User: The target is a putative transcriptional regulator from Idiomarinaceae, possibly just one domain of it.

Target sequence: MQNAISICKAFGDETRMQIMLMLFSAEELCVCELTAALDLSQPKISRHINILRGANLVESERRGQWMFYRIASSAPAWVDALLQSEQTQFGPALMRANERLSGMASRPSCC

Starting nanobody: EVQLVESGGGLVQAGGSLRLSCVASGIITRPNAMAWYRQPPGNERDWVATIRRSRETYADSVKGRFTVSRDNAKNTLYLQMNSLEPEDTATYYCWDLFYQIWGQGTLVTVSS

Predicted structure:
Amino acid sequence: MQNAISICKAFGDETRMQIMLMLFSAEELCVCELTAALDLSQPKISRHINILRGANLVESERRGQWMFYRIASSAPAWVDALLQSEQTQFGPALMRANERLSGMASRPSCC
Amino acid sequence: EVQLVESGGGLVQAGGSLRLSCVASGIITRPNAMAWYRQPPGNERDWVATIRRSRETYADSVKGRFTVSRDNAKNTLYLQMNSLEPEDTATYYCWDLFYQIWGQGTLVTVSS
């Protein structure tokens, strides 16, 4: 119950919902990709990521000098169902984010 | 640019099986979440299954009968459809959640 409450509080923000939807669709992204996709500063993205990690919704993996973020493997199945359902409602916002990400002139392979 | 091409559709009798493929072409640097949708005749496009790195999820109507899988070396998404029913008749589309693109579809007809 407390885990579900903390998860719901974490989803109660437009930016965090967009981060989750980007990670749902792209499977994993680094901070520079998220800042480009959402057109927000790195400190703002990092603050939101920390909130999502605190709710056990996002996990990180270091690969070389890059930190990758993805939806936590321990996240409950109803989180996947919610994100799948929200794809249609947030479609235009996801398309704009994807356009910014695709437009990164030197998008590194973060790998 | 990235393109998706579905194949493997056809006519099958109820209780039968089919395996659909969706080949992605173009510059693909990392695996994306991929999904199958279907559009029954005269109806809207309905979600069928999504595959992400470590998770597969299914619509209730296909659980236990359909299996989504992929081969990243071939950039190919699969849908194994077993115990087919006439209500599974539809045009099946693959969807790339990251690039936000559809394939052209492959028709599956299930006769009774």

Where is the binding site?

Advisor: It spans several helices and adjoining loops, including target Phe24 to Glu28, Glu33, Asp80, Gln84 and Leu101. The nanobody meets it with all three CDR loops and some framework residues. Numbering is sequential along each chain and follows no antibody scheme. All structures and changes in binding here come from computation, not measurement.

User: The first round is R30E, in CDR1. What happens?

Advisor: Binder Arg30 forms a salt bridge with target Glu33, while lying near the like-charged target Arg107. The mutant is a poorer predicted binder, so the starting nanobody remains the working design. Glu30 finds no lasting partner, and binder Arg70 loses its salt bridge to target Glu27. Pairing with Glu33 probably matters more than relieving repulsion from Arg107.

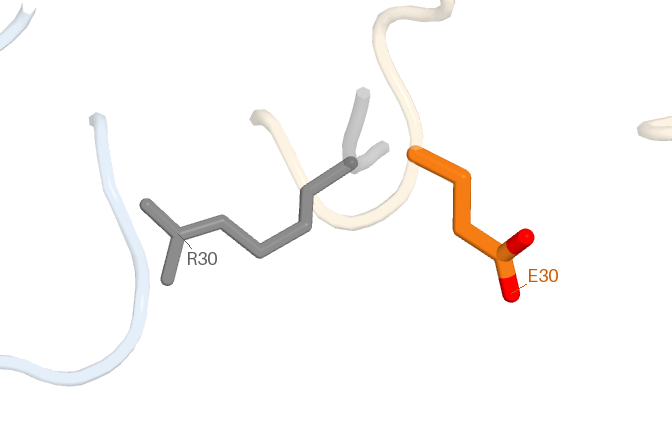
R30E, with the old binder laid onto the new pose, the old side chain gray and the new orange; target residues, blue in close-ups, are too distant to be drawn. Here and below, any dashes link polar atoms that lie close in one sampled model; the description keeps to bonds found in a majority of the models.

User: What about R55K, in CDR2?

Advisor: Binder Arg55 rests against target Asp80, forms a salt bridge with it, and hydrogen-bonds to the backbone of target Ser73 and Ala75. Predicted binding is about the same, and the mutation is not kept. Lysine retains the Asp80 contacts but loses the backbone bonds, while binder Tyr37 gains a hydrogen bond to target Gln87. Positive charge may be the main requirement here.

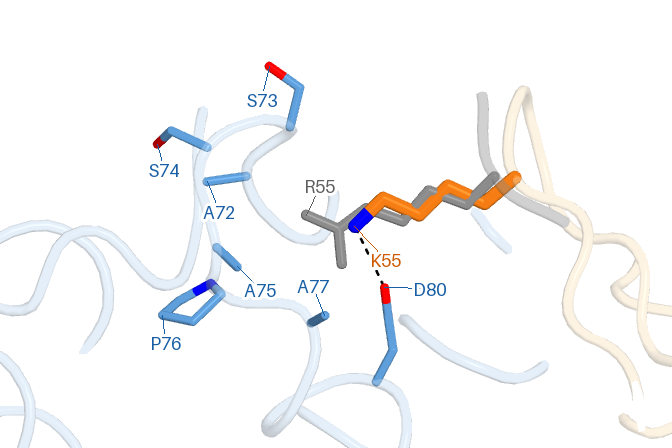
R55K with target Ser73, Ala75, Pro76 and Asp80.

User: And T57V, in the same loop?

Advisor: Binder Thr57 has no consistent contact with the target. The mutant is predicted to bind more tightly and becomes the working design. Val57 sits against target Asp80 and Ala81, suggesting that a methyl suits this helix surface better than a hydroxyl. Among other shifts, binder Thr50 meets target Phe24, and binder Arg53 loses its salt bridge to target Glu28.

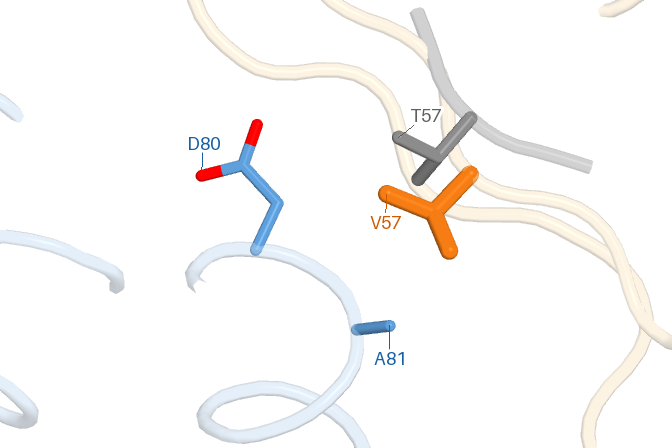
T57V with target Asp80 and Ala81.

User: How does V57Y/Q100Y fare?

Advisor: Binder Val57 touches target Asp80 and Ala81, and Gln100 in CDR3 touches target Met95. The pair is far inferior by the score and is dropped. Tyr57 hydrogen-bonds to Asp80, and Tyr100 covers target Gly91, Leu94 and Met95, but binder Arg52 and Arg55 lose contact with target Ile71 and Pro76, respectively. A bulky ring may displace CDR2, though neither mutation can be blamed alone.

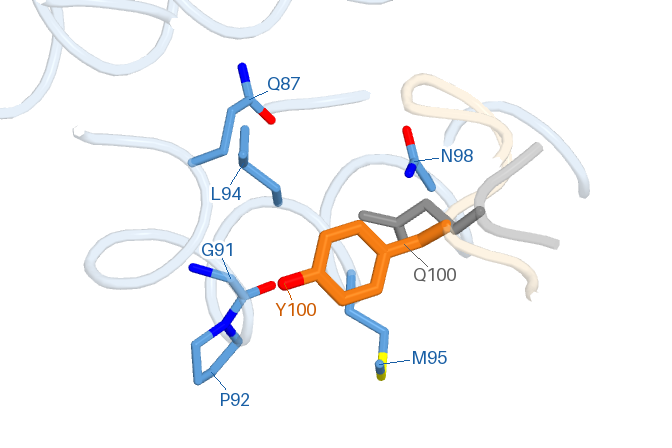
Q100Y with target Gly91, Leu94 and Met95.

User: What does R52I do?

Advisor: Arg52, in CDR2, lies against target Phe24, Glu27 and Ile71 and forms a salt bridge with target Asp80. The mutant is predicted to bind more weakly. Isoleucine still touches Phe24 and Glu27 but reaches neither Ile71 nor Asp80, so arginine's length and charge both seem useful.

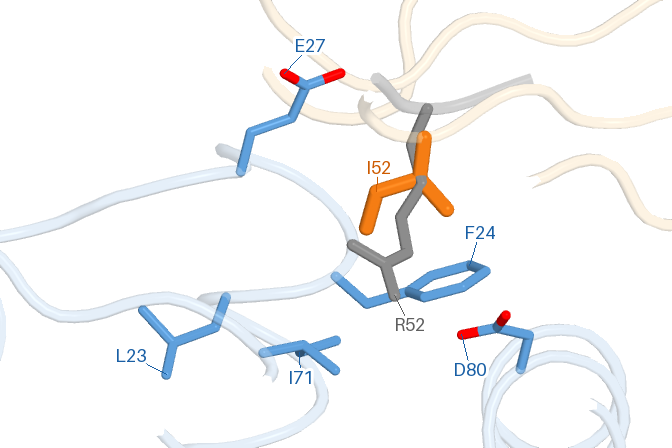
R52I with target Phe24, Glu27, Ile71 and Asp80.

User: And R30F?

Advisor: In the working design, Arg30 pairs with target Glu33, near target Arg107, and touches target Pro108. This variant is a much poorer predicted binder. The ring only grazes target Ala26, and several CDR2 contacts disappear. Losing the salt bridge probably contributes, though that alone does not explain why phenylalanine costs more than glutamate.

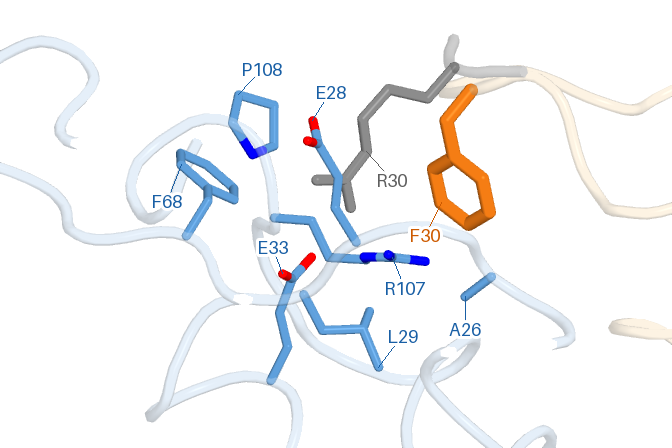
R30F with target Ala26, Glu33, Arg107 and Pro108.

User: What comes of F98Y, in CDR3?

Advisor: Binder Phe98 nestles among target Ala26, Leu101 and Arg107, and its backbone hydrogen-bonds to target Asn98. The mutant is inferior by the score. Tyrosine keeps the three neighbours and hydrogen-bonds to Arg107, but the Asn98 bond is gone. The hydroxyl may shift the residue unfavorably on this partly nonpolar patch.

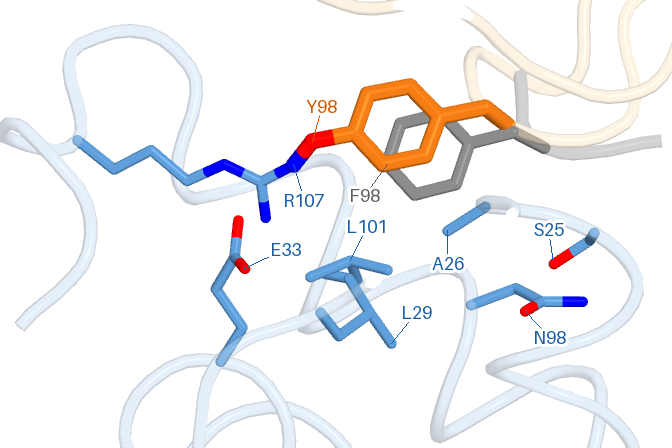
F98Y with target Ala26, Asn98, Leu101 and Arg107.

User: How about V57I/Q100R?

Advisor: Binder Val57 contacts target Asp80 and Ala81, while binder Gln100 contacts target Met95. The double mutant is a better predicted binder, and both mutations enter the working design. Ile57 lies against target Asp80 and Gln84, Arg100 stays on Met95, and binder Phe98 also reaches target Ser25. Isoleucine may fit the helix more fully, but the two contributions cannot be separated.

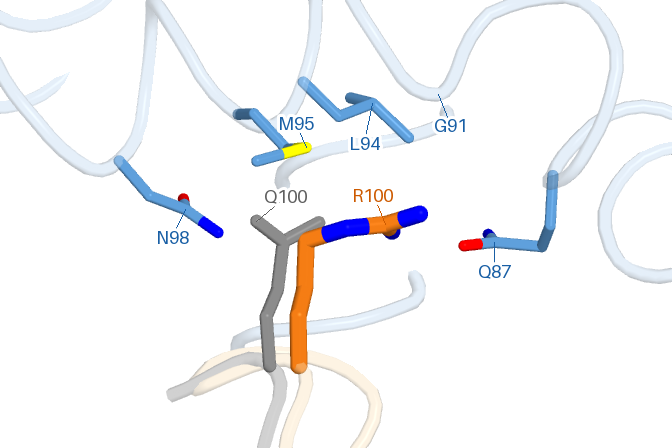
Q100R with target Gly91, Leu94 and Met95.

User: What happens with R30H/I57K?

Advisor: Binder Arg30 supplies the salt bridge to target Glu33, and binder Ile57 leans on target Asp80 and Gln84. The variant is predicted to bind far more weakly. It cannot be placed reliably on the target, so its contacts are unknown. Losing the arginine, adding charge at position 57, or both could be responsible.

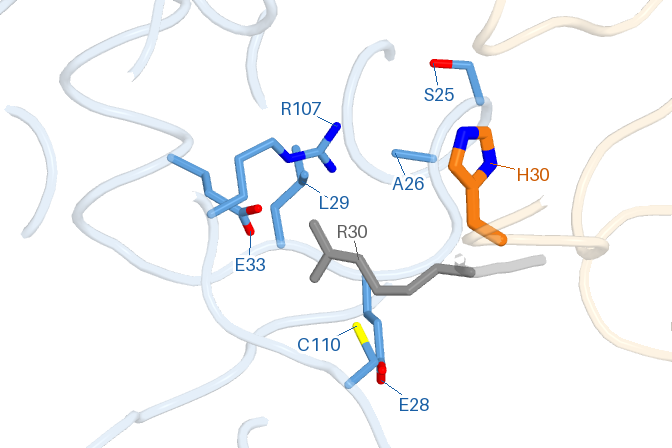
R30H, with the variant laid onto the earlier design's pose, near target Glu28, Glu33 and Arg107.

User: And T29D, in CDR1?

Advisor: Binder Thr29 makes no persistent target contact. The mutant is about level by the score, so threonine stays. Asp29 touches target Pro108 but gains no charged partner, which may be why it adds so little.

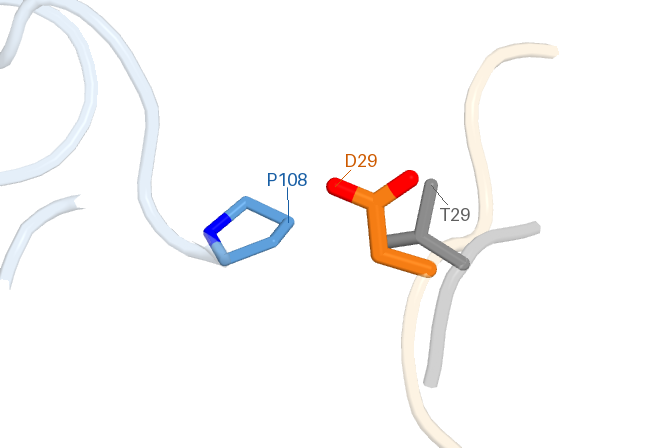
T29D with target Pro108.

User: What about A33W/F98I?

Advisor: Ala33, in CDR1, sits against target Ser25, and their backbones share a hydrogen bond. Binder Phe98 contacts target Ser25, Ala26, Asn98, Leu101 and Arg107. The result is a far poorer predicted binder, with no dependable bound arrangement. Tryptophan plausibly cannot fit where the backbones meet, although losing the ring at 98 may also matter.

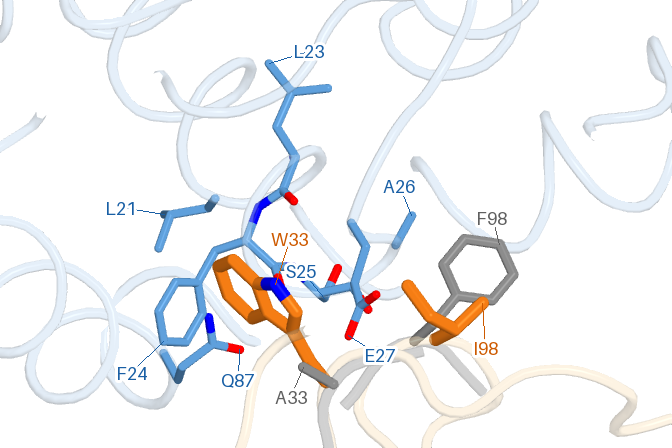
A33W/F98I, with the variant laid onto the earlier design's pose, near target Phe24, Ser25, Ala26 and Glu27.

User: How does N32Y/R52M turn out?

Advisor: Asn32, in CDR1, only brushes target Ser25, Ala26 and Glu27. Binder Arg52 touches target Phe24, Glu27 and Ile71 and pairs with target Asp80. The variant is predicted to bind more weakly. Tyr32 settles against Ala26, but Met52 keeps only Phe24. The missing salt bridge is a likely cause, as with R52I, while the effect of Tyr32 itself is unresolved.

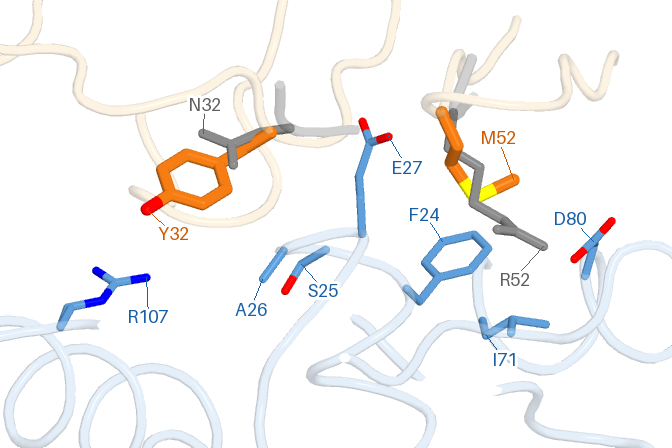
N32Y/R52M with target Phe24, Ala26, Ile71 and Asp80.

User: What does A33L do?

Advisor: Binder Ala33 lies backbone to backbone with target Ser25. The mutant is far inferior by the score, and no trustworthy complex emerges. As a single mutation, it supports the idea that position 33 has little room: a larger side chain probably forces the backbones apart.

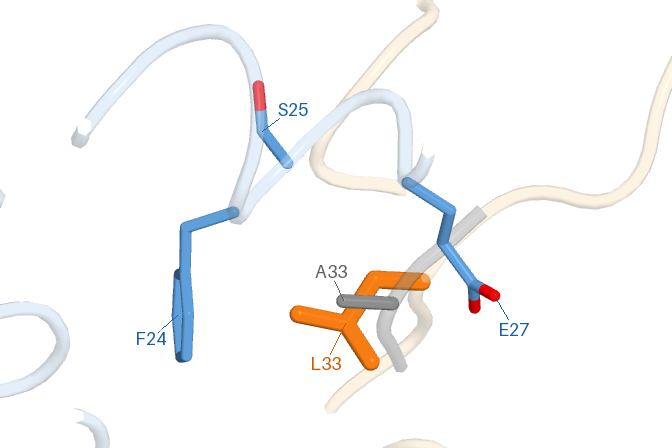
A33L with target Phe24, Ser25 and Glu27.

User: And L97N, in CDR3?

Advisor: Binder Leu97 rests on target Phe24, Ser25 and Gln87. The mutant is a poorer predicted binder. Asn97 retains only Ser25, presumably because a polar amide cannot replace leucine's hydrophobic contact with the Phe24 ring.

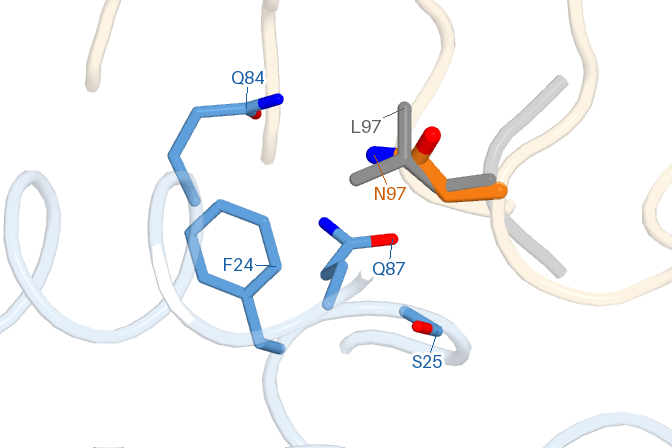
L97N with target Phe24, Ser25, Gln84 and Gln87.

User: What comes of R52V/F98E?

Advisor: Binder Arg52 spans target Phe24, Glu27, Ile71 and Asp80, while binder Phe98 meets target Ser25, Ala26, Asn98, Leu101 and Arg107. The pair is inferior by the score. Val52 keeps only Phe24, and Glu98 gains a salt bridge to Arg107 but loses Asn98 and Leu101. Binder Arg53 now pairs with Asp80. The new salt bridges apparently do not repay the lost contacts, though each mutation's share is unknown.

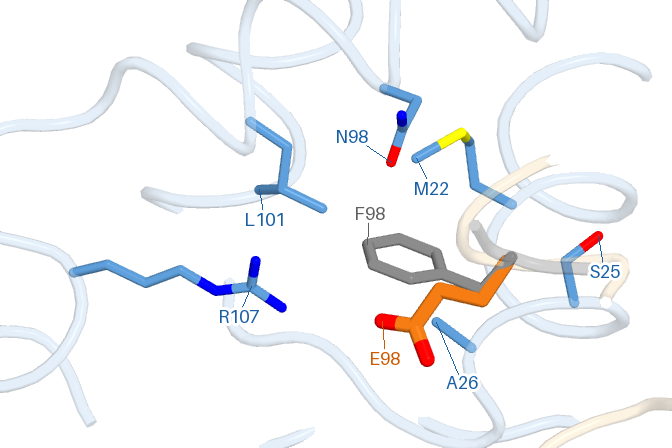
F98E with target Ser25, Ala26, Leu101 and Arg107.

User: How about R30G/F98A?

Advisor: Binder Arg30 pairs with target Glu33, and binder Phe98 reaches from target Ser25 and Ala26 across to Asn98, Leu101 and Arg107. The variant is predicted to bind more weakly, leaving the working design unchanged. Gly30 has no stable partner, and Ala98 reaches only Ser25 and Ala26. Both truncations remove interactions, so either could contribute.

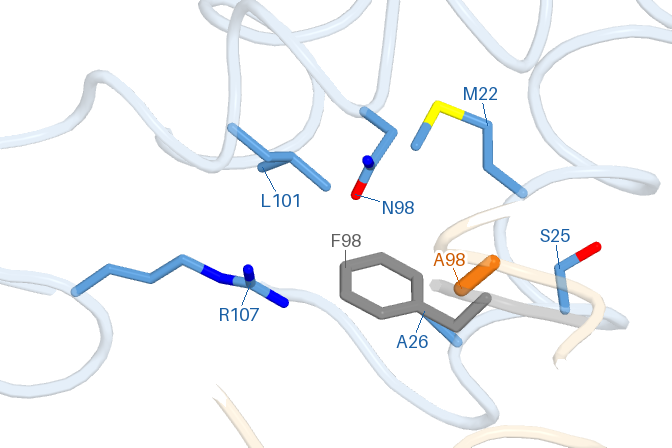
F98A with target Ser25, Ala26, Asn98 and Leu101.

User: And P31N, in CDR1?

Advisor: Binder Pro31 makes only glancing contact with target Ala26 and Glu27. The mutant is superior by the score and becomes the working design. Asn31 sits against Glu27. Binder Arg30 and Arg53 gain hydrogen bonds to the backbone of target Glu28 and Ile71, respectively, and binder Phe98 reaches target Leu29. Some contacts go, including bonds from binder Arg53 and Arg70 to Glu27. Removing proline's backbone constraint may let the loop settle more favorably.

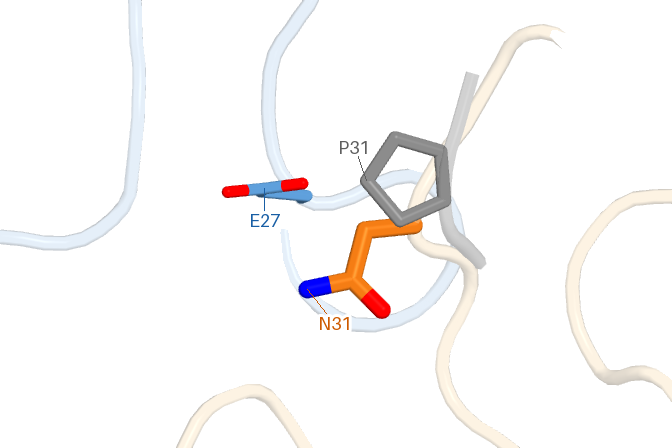
P31N with target Glu27.

User: Which design is best overall?

Advisor: The one carrying P31N/T57I/Q100R. It is predicted to bind far more tightly than the starting nanobody, and its interface is modelled with confidence.

Final sequence: EVQLVESGGGLVQAGGSLRLSCVASGIITRNNAMAWYRQPPGNERDWVATIRRSREIYADSVKGRFTVSRDNAKNTLYLQMNSLEPEDTATYYCWDLFYRIWGQGTLVTVSS

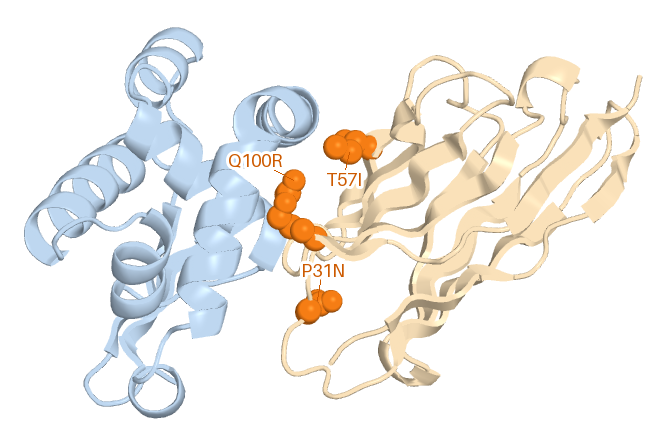
The whole final complex, with the target pale blue, the binder pale orange and side chains that differ from the start as orange spheres.

User: What does this target want from a binder?

Advisor: The predictions favor a close fit around target Phe24 to Ala26, flanked by positive charges facing acidic residues. In the middle, the binder does best with small Ala33 against target Ser25, hydrophobic Leu97 on target Phe24, and Phe98 between target Ala26 and Leu101. On the flanks, binder Arg30 pairs with target Glu33, and binder Arg52 and Arg55 pair with target Asp80, with lysine about as good at 55. Binder Tyr37, Trp47 and Thr50 contact target Gln84, but no round tests them.

The predictions also favor asparagine over proline at binder position 31 and a branched aliphatic side chain at 57, with Ile57 and Arg100 supported only as a pair. They argue against enlarging binder Ala33, replacing Arg30 or Arg52, making position 97 polar, or trading the Phe98 ring for a new hydrogen bond or salt bridge.